The target is a bacterial transcriptional regulator of the MarR family.

Target sequence: MDIDYDTGYFVTRTARAFMRVAEAQLRPLGLGVAHIPVLVCLAEEGALTQTEIAQRTHVEQPTAAALLQRMDRAGLIERSPDPRDRRATRIRLSARAEKLLPRALELLGQSNDEATAGLSSKEIETLHGLLRRALANLAAMTDEQS

Starting minibinder: SRERLIRFVARLFAGKTKEQVRRAVSGLRMNVAMFGGGDGPNSPAAPLEDMSPEELDEVVDEVVRRQ

A model of the two together, with the target as the first chain:
């Protein structure tokens, strides 16, 4: 019997567990997982419009607008006129968000250490290799169906 | 480019220990994976998607060296 009940089950459950841990770790900072991609893209670019943020974070405009409004109320972003086009509004990180982002990224990375605690370096390397092979097989399936 | 990634990480994590930088690079890579690649115009984080463990270690070492 070659039925594999477990690979997709464990991979999916592990991914959801990473998300739950990330939410719990970010909550004391006043952050949620959804904030992180916005914070990162603003740290990368300095300032962006709402449309650019929505594109960079792969969300629809109304979703970006609602998130940015909540981030603004939380003191995480600042708005200013675009120096190239005074009718446009540009969004940048507040000083508070600039200070929080490094810690938020450290916490996200810490979850990898915690998830593999007690595994040897060899075991971790094997795990990564096997996951890369499975990912390549899945990517090939979507390419063929396109 | 890799240089743009190193500069971005070095700016963001100025004054941090090697272990803090390593965890932060891991967290930034998780952000790329969770929300799609940073395939916008010239994202400094885009190279993280395809780096080997050895390449990631080199980035971390270089960031720390520039402190």
């Amino acid at each position: 019997m070659d039925i594999d009940y477990d690979t997709g089950y464990f991979v999916t459950r592990t991914a959801r567990a990473f998300m739950r841990v990330a939410e719990a770790q970010l909550r004391p900072l006043g952050l949620g997982v959804a904030h992180i991609p916005v914070l990162v893209c603003l740290a990368e670019e300095g300032a962006l419009t709402q449309t650019e943020i929505a594109q960079r974070t792969h969300v629809e405009q109304p979703t970006a607008a609602a998130l940015l409004q909540r981030m603004d109320r939380a003191g995480l972003i600042e708005r200013s006129p675009d120096p190239r086009d005074r009718r446009a509004t540009r969004i940048r990180l507040s000083a508070r968000a600039e200070k929080l982002l490094p810690r938020a990224l450290e916490l996200l990375g810490q979850s990898n250490d915690e998830a593999t605690a007690g595994l040897s370096s060899k075991e971790i390397e094997t795990l990564h290799g096997l996951l890369r092979r499975a990912l390549a097989n899945l990517a090939a399936m979507t390419d063929e169906q396109s | 480019s890799r240089e743009r990634l190193i500069r971005f990480v070095a700016r963001l994590f100025a004054g941090k220990t090697k272990e803090q930088v390593r965890r932060a690079v891991s967290g930034l890579r998780m952000n790329v994976a969770m929300f799609g690649g940073g395939d916008g115009p010239n994202s400094p984080a885009a190279p993280l998607e395809d780096m080997s463990p050895e390449e990631l270690d080199e980035v971390v070492d270089e960031v720390v060296r520039r402190q």

Every structure and every verdict on binding here comes from prediction, not measurement.

The short version for the first trial, E19R with R22P: predicted binding is far worse. In the binder's second helix, E19 sits near the like-charged target D113, while R22 forms a salt bridge with it. The variant cannot be placed reliably. Proline would remove that bridge and may distort the helix, though the two replacements aren't separated.

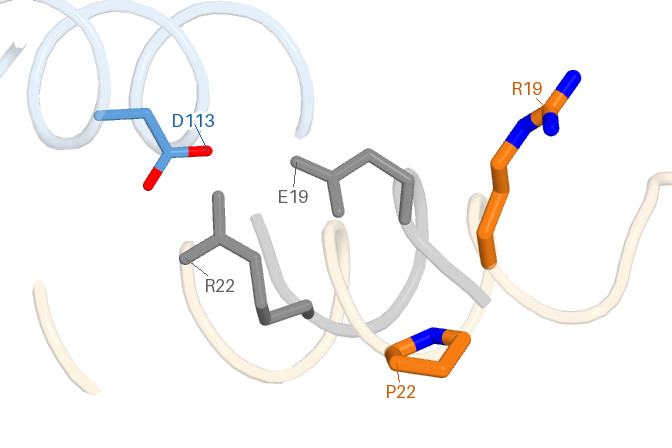
E19R and R22P, with old side chains in gray, new ones in orange and target D113 in blue. Here and below, any dashes link polar atoms that lie close in one sampled model; some don't hold up in repeat predictions, and the text doesn't count them.

Basically, M30E pushes predicted binding downward. This second-helix methionine rests against target F18 and N112, whereas glutamate only hydrogen-bonds to N112. A charge is probably a poor substitute for a nonpolar side chain beside that ring.

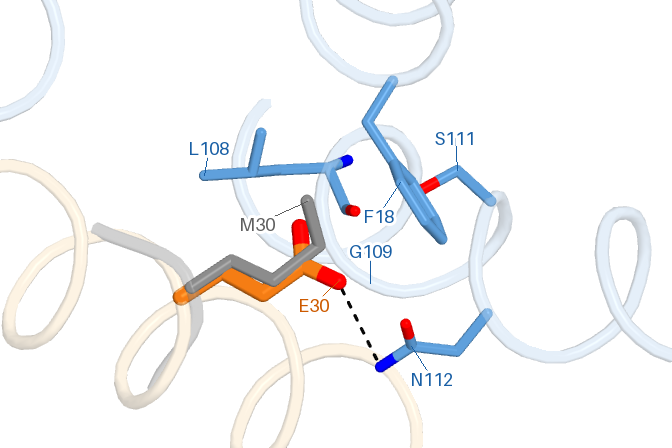
M30E among target F18, L108 and N112.

The variant with G37L and G40S is predicted to bind more tightly than the parent sequence, and both carry forward. These loop glycines offer the target little. Now L37 lies against target P37 and T57, and S40 hydrogen-bonds to the backbone of target R56. Either could help, as could a new salt bridge from binder R4 to target E45.

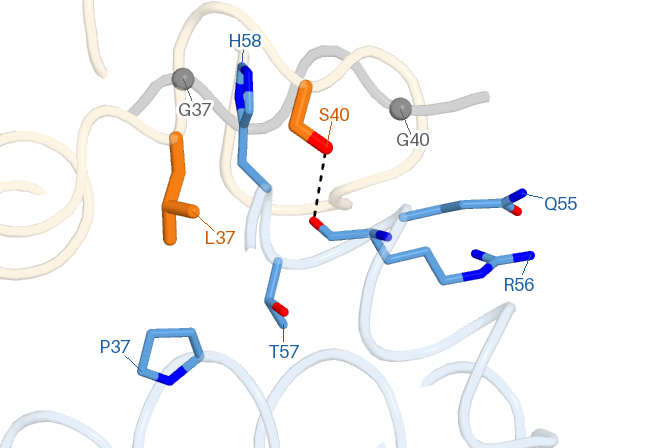
G37L and G40S beside target P37, R56, T57 and H58.

In short, L12I with D39H gives worse predicted binding. In the first helix, L12 meets target L101 and P102, but isoleucine keeps only P102. Loop position 39 just grazes target H58 either way, and binder R4 loses its packing against target E44.

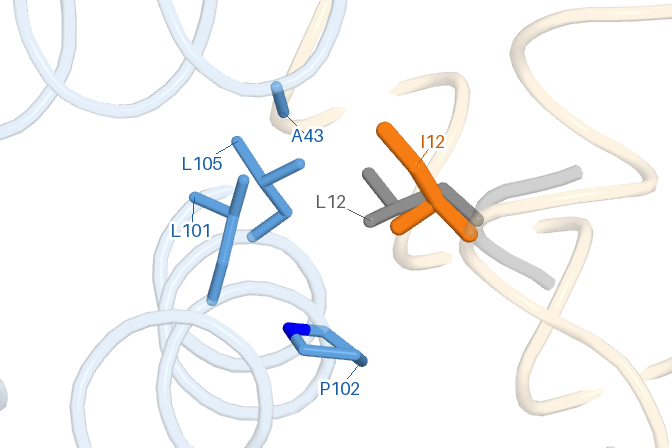
L12I near target L101 and P102.

Pairing L12I with F13L moves predicted binding essentially nowhere, so the parent sequence stays. Here I12 keeps target L101, while L13 retains target P102 but gives up the phenylalanine's contacts with target L105 and E106. That tolerance hints that D39H hurts in the previous trial, without proving it.

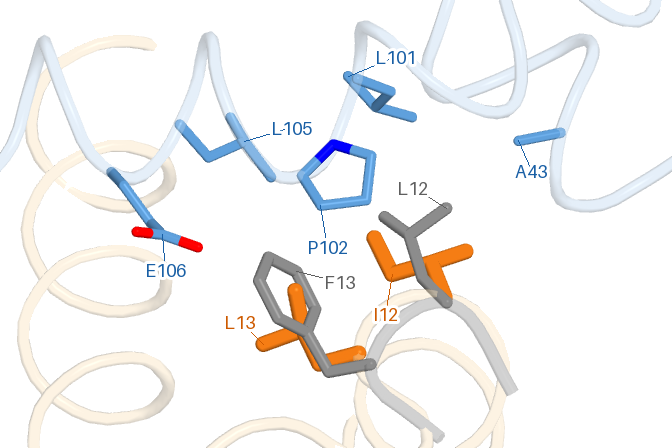
L12I and F13L facing target L101, P102, L105 and E106.

With R23D and L37V, the binder is expected to hold less tightly than the parent sequence. Replacing a loosely engaged second-helix arginine, D23 hydrogen-bonds to target Q110 but brings negative charge near target D113. The shorter V37 only brushes target P37 and T57. Repulsion and lost packing are both plausible costs.

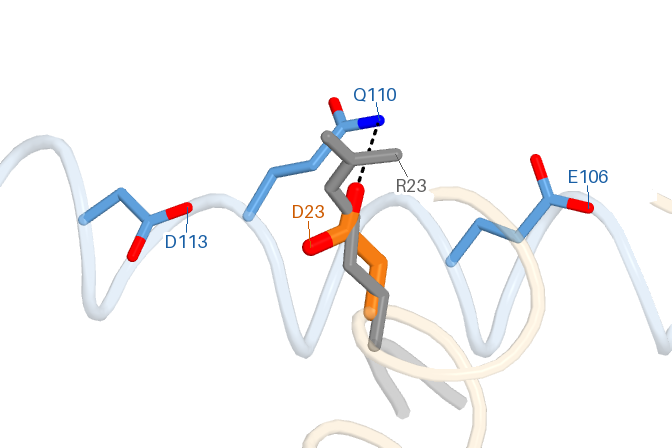
R23D beside target E106, Q110 and D113.

The short version for F13R, Q20R and L37R: much worse predicted binding. In the parent sequence, F13 covers target P102, L105 and E106, Q20 leans on target E106, and L37 meets target P37 and T57. No dependable model of the new complex emerges, but putting charges into two hydrophobic contacts is a likely problem.

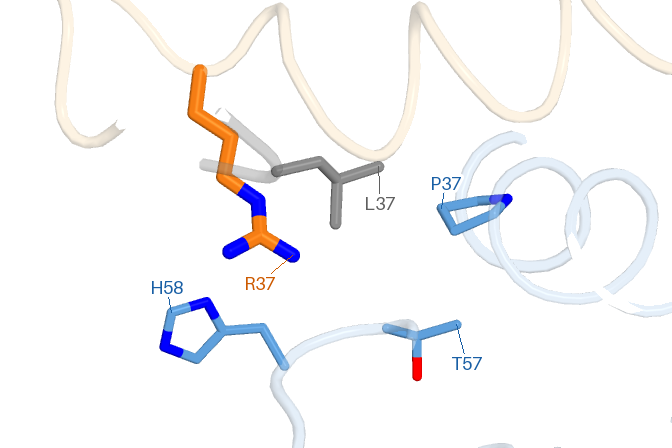
L37R laid onto the parent sequence's pose, near target P37, T57 and H58.

Together, F8H, R11H and S43Q push predicted binding sharply downward. In the first helix, H8 still touches target V40, A43 and E44, though with a smaller, more polar ring. H11 loses arginine's hydrogen bond to the backbone of target A43. Loop position 43 stays peripheral, so suspicion falls on the histidines.

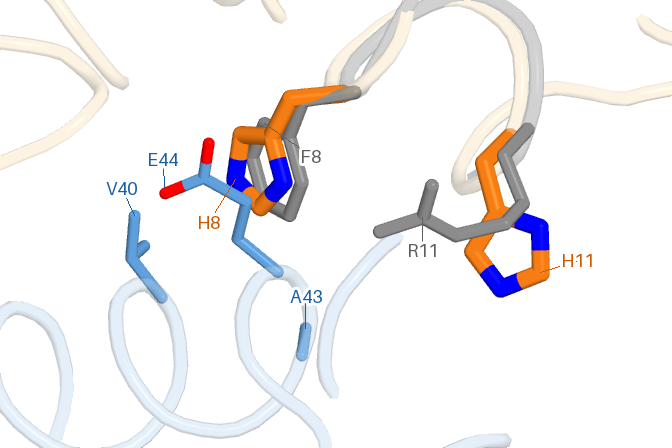
F8H and R11H alongside target V40, A43 and E44.

The F13V and L28V variant is modelled as binding far less tightly than the parent sequence. V13 scarcely reaches target P102 and leaves target L105 and E106, while second-helix V28 still contacts L105. Since leucine seems tolerated at binder position 13, valine may be too short; both valines also suit helices less well.

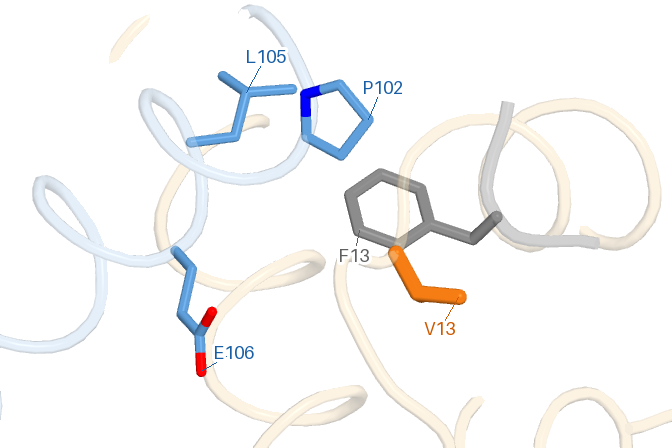
F13V opposite target P102, L105 and E106.

In brief, R4K, F13Y and N42Y make predicted binding worse. First-helix K4 keeps the salt bridge to target E44 but loses the one to E45. Y13 hydrogen-bonds to the backbone of target P102 and loses target L105. In the loop, Y42 stays against target R56 and adds a hydrogen bond from its own backbone. The new bonds apparently don't repay the losses.

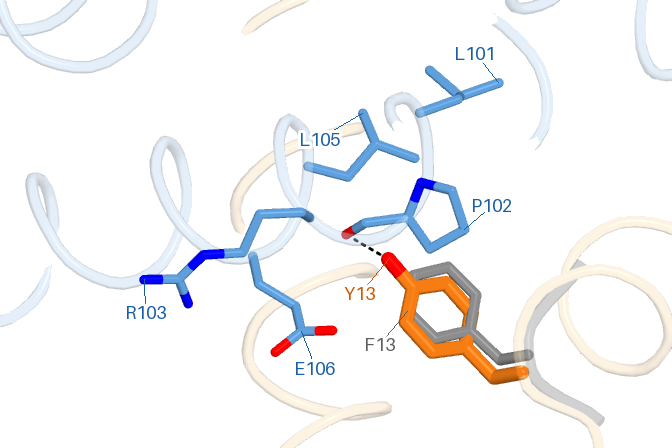
F13Y with target P102, L105 and E106.

Basically, V32F, M34L and P44V leave predicted binding about where it is, and none is kept. On the second helix, F32 reaches target P37 and V40, where valine has no lasting contact, and L34 sits on target M19 as methionine does. Loop V44 keeps target E44 but loses V40. Gains and losses may cancel.

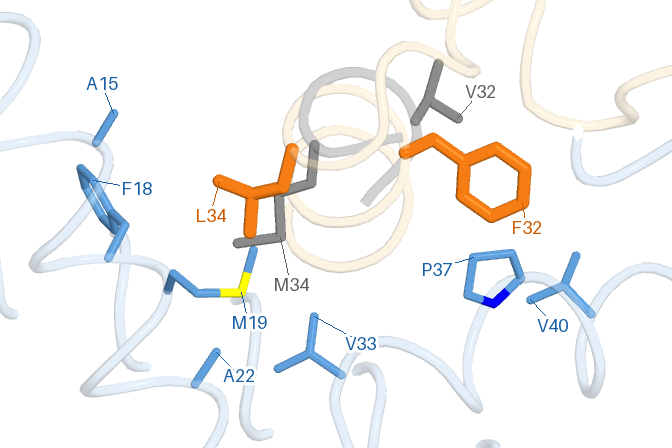
M34L and V32F near target M19, P37 and V40.

The N31V variant is predicted to bind more tightly than the parent sequence and replaces it. The second-helix asparagine hydrogen-bonds to the backbone of target V33 and touches target I36 and P37; valine keeps only I36. A nonpolar side chain probably suits these greasy surroundings better, being cheaper to take out of water. Binder L37 also gains target V40, and binder D39 now hydrogen-bonds to target H58.

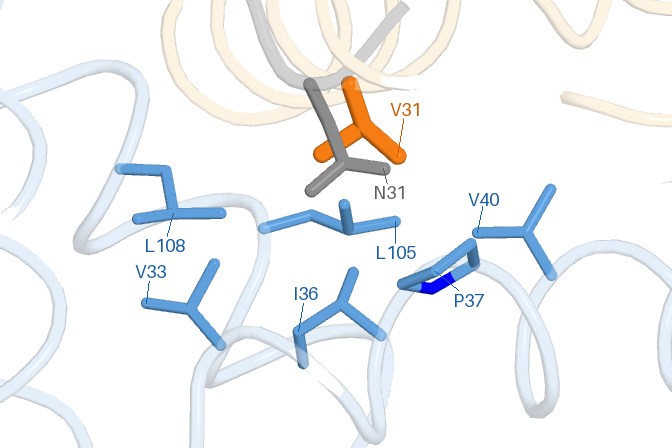
N31V among target V33, I36 and P37.

The short version for G27I, L28I and D39S: far worse predicted binding. I27 presses against target L105, L108 and G109, which glycine only skims, while I28 largely withdraws from target V40 and L105. S39 preserves the hydrogen bond to target H58. Added bulk may displace the second helix, consistent with binder R22 losing its bridge to target D113.

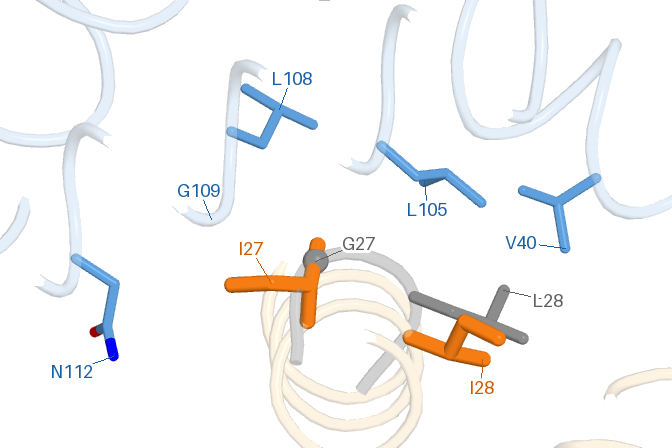
G27I and L28I beside target V40, L105, L108 and G109.

On its own, A45D pushes computed binding downward. The backbone of this third-helix alanine hydrogen-bonds to target E44. Aspartate loses that bond and sets one carboxylate beside another, so repulsion is the natural reading.

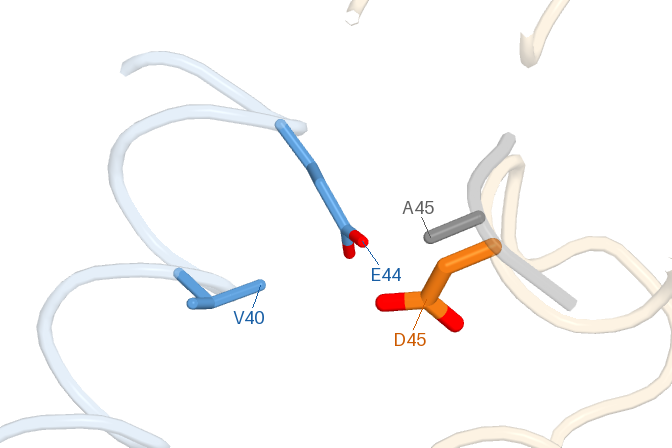
A45D near target V40 and E44.

With A24Y, the binder is predicted to hold far less tightly than the parent sequence. The second-helix alanine tucks against target L105 and E106, whereas tyrosine meets target P102 and L105. Distant contacts go too, including binder L37 with target T57, suggesting that the ring wedges the partners out of alignment.

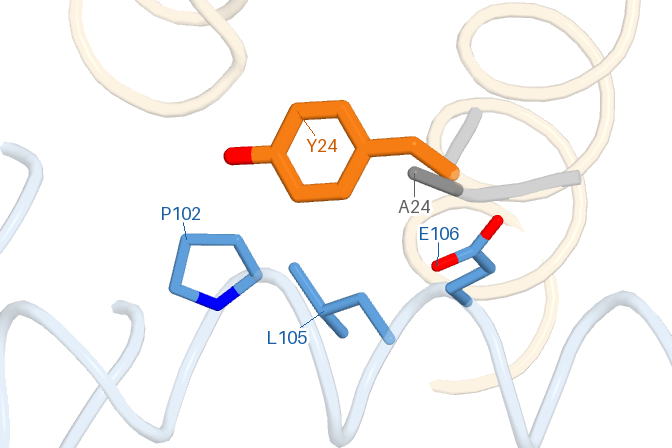
A24Y facing target P102, L105 and E106.

In short, L12V, Q20F and S26R give better predicted binding, and all carry forward. Second-helix F20 keeps glutamine's contact with target E106 and adds target P102. V12 retreats from target L101 and P102, and R26 loses serine's hydrogen bond to target N112. The new ring is a plausible contributor, as is a new salt bridge from binder R23 to target E106, but no replacement is tested alone.

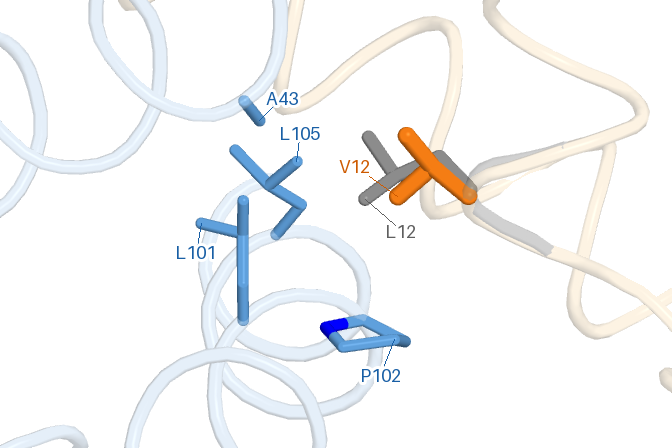
L12V near target L101, P102 and L105.

Basically, A24M sends predicted binding downward. Methionine keeps alanine's contact with target E106 but trades target L105 for P102. As with tyrosine, the side chain seems too large for the space.

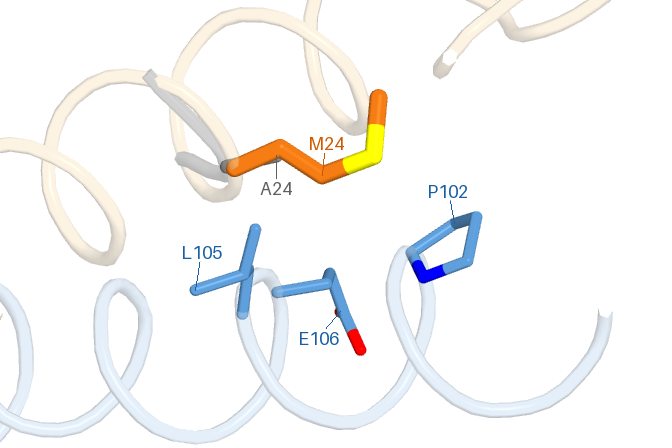
A24M beside target P102, L105 and E106.

The best design overall carries L12V, Q20F, S26R, N31V, G37L and G40S, and is predicted to bind far better than the start.

Its sequence: SRERLIRFVARVFAGKTKEFVRRAVRGLRMVVAMFGLGDSPNSPAAPLEDMSPEELDEVVDEVVRRQ

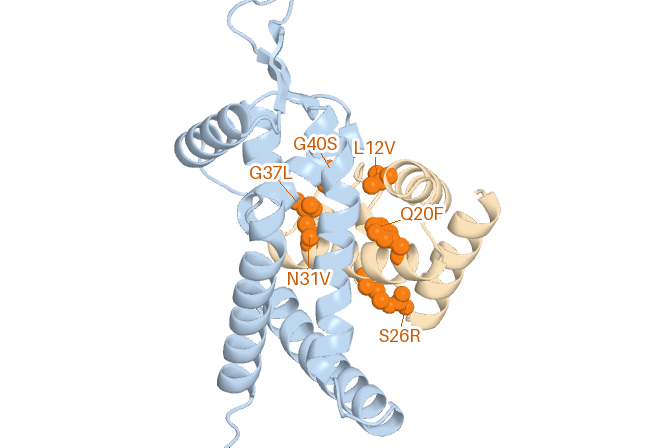
The final complex, with the target pale blue, the binder pale orange and side chains that differ from the start as orange spheres.

Against this target, the predictions favor a broad hydrophobic face. Binder F13, F20 and L28 cover the patch around target P102 and L105, while binder M30 and M34 meet target F18 and M19. Binder V31, F35 and L37 line the target helix running from V33 to C41, and binder F8 rests on target A43 and E44. Single replacements argue most clearly for nonpolar side chains at binder positions 30 and 31 and a small one at 24.

Around that face, the favored design uses arginines: binder R11 reaches the backbone of target A43, and binder R22 and R23 pair with target D113 and E106, respectively. Binder D39 adds a hydrogen bond to target H58. The predictions disfavor acids at binder positions 30 and 45 and bulk at 24. Less certainly, because these come in combinations, they warn against proline at 22, an acid at 23, bulk at 27, histidines at 8 and 11, and short or charged side chains at 13 and 37.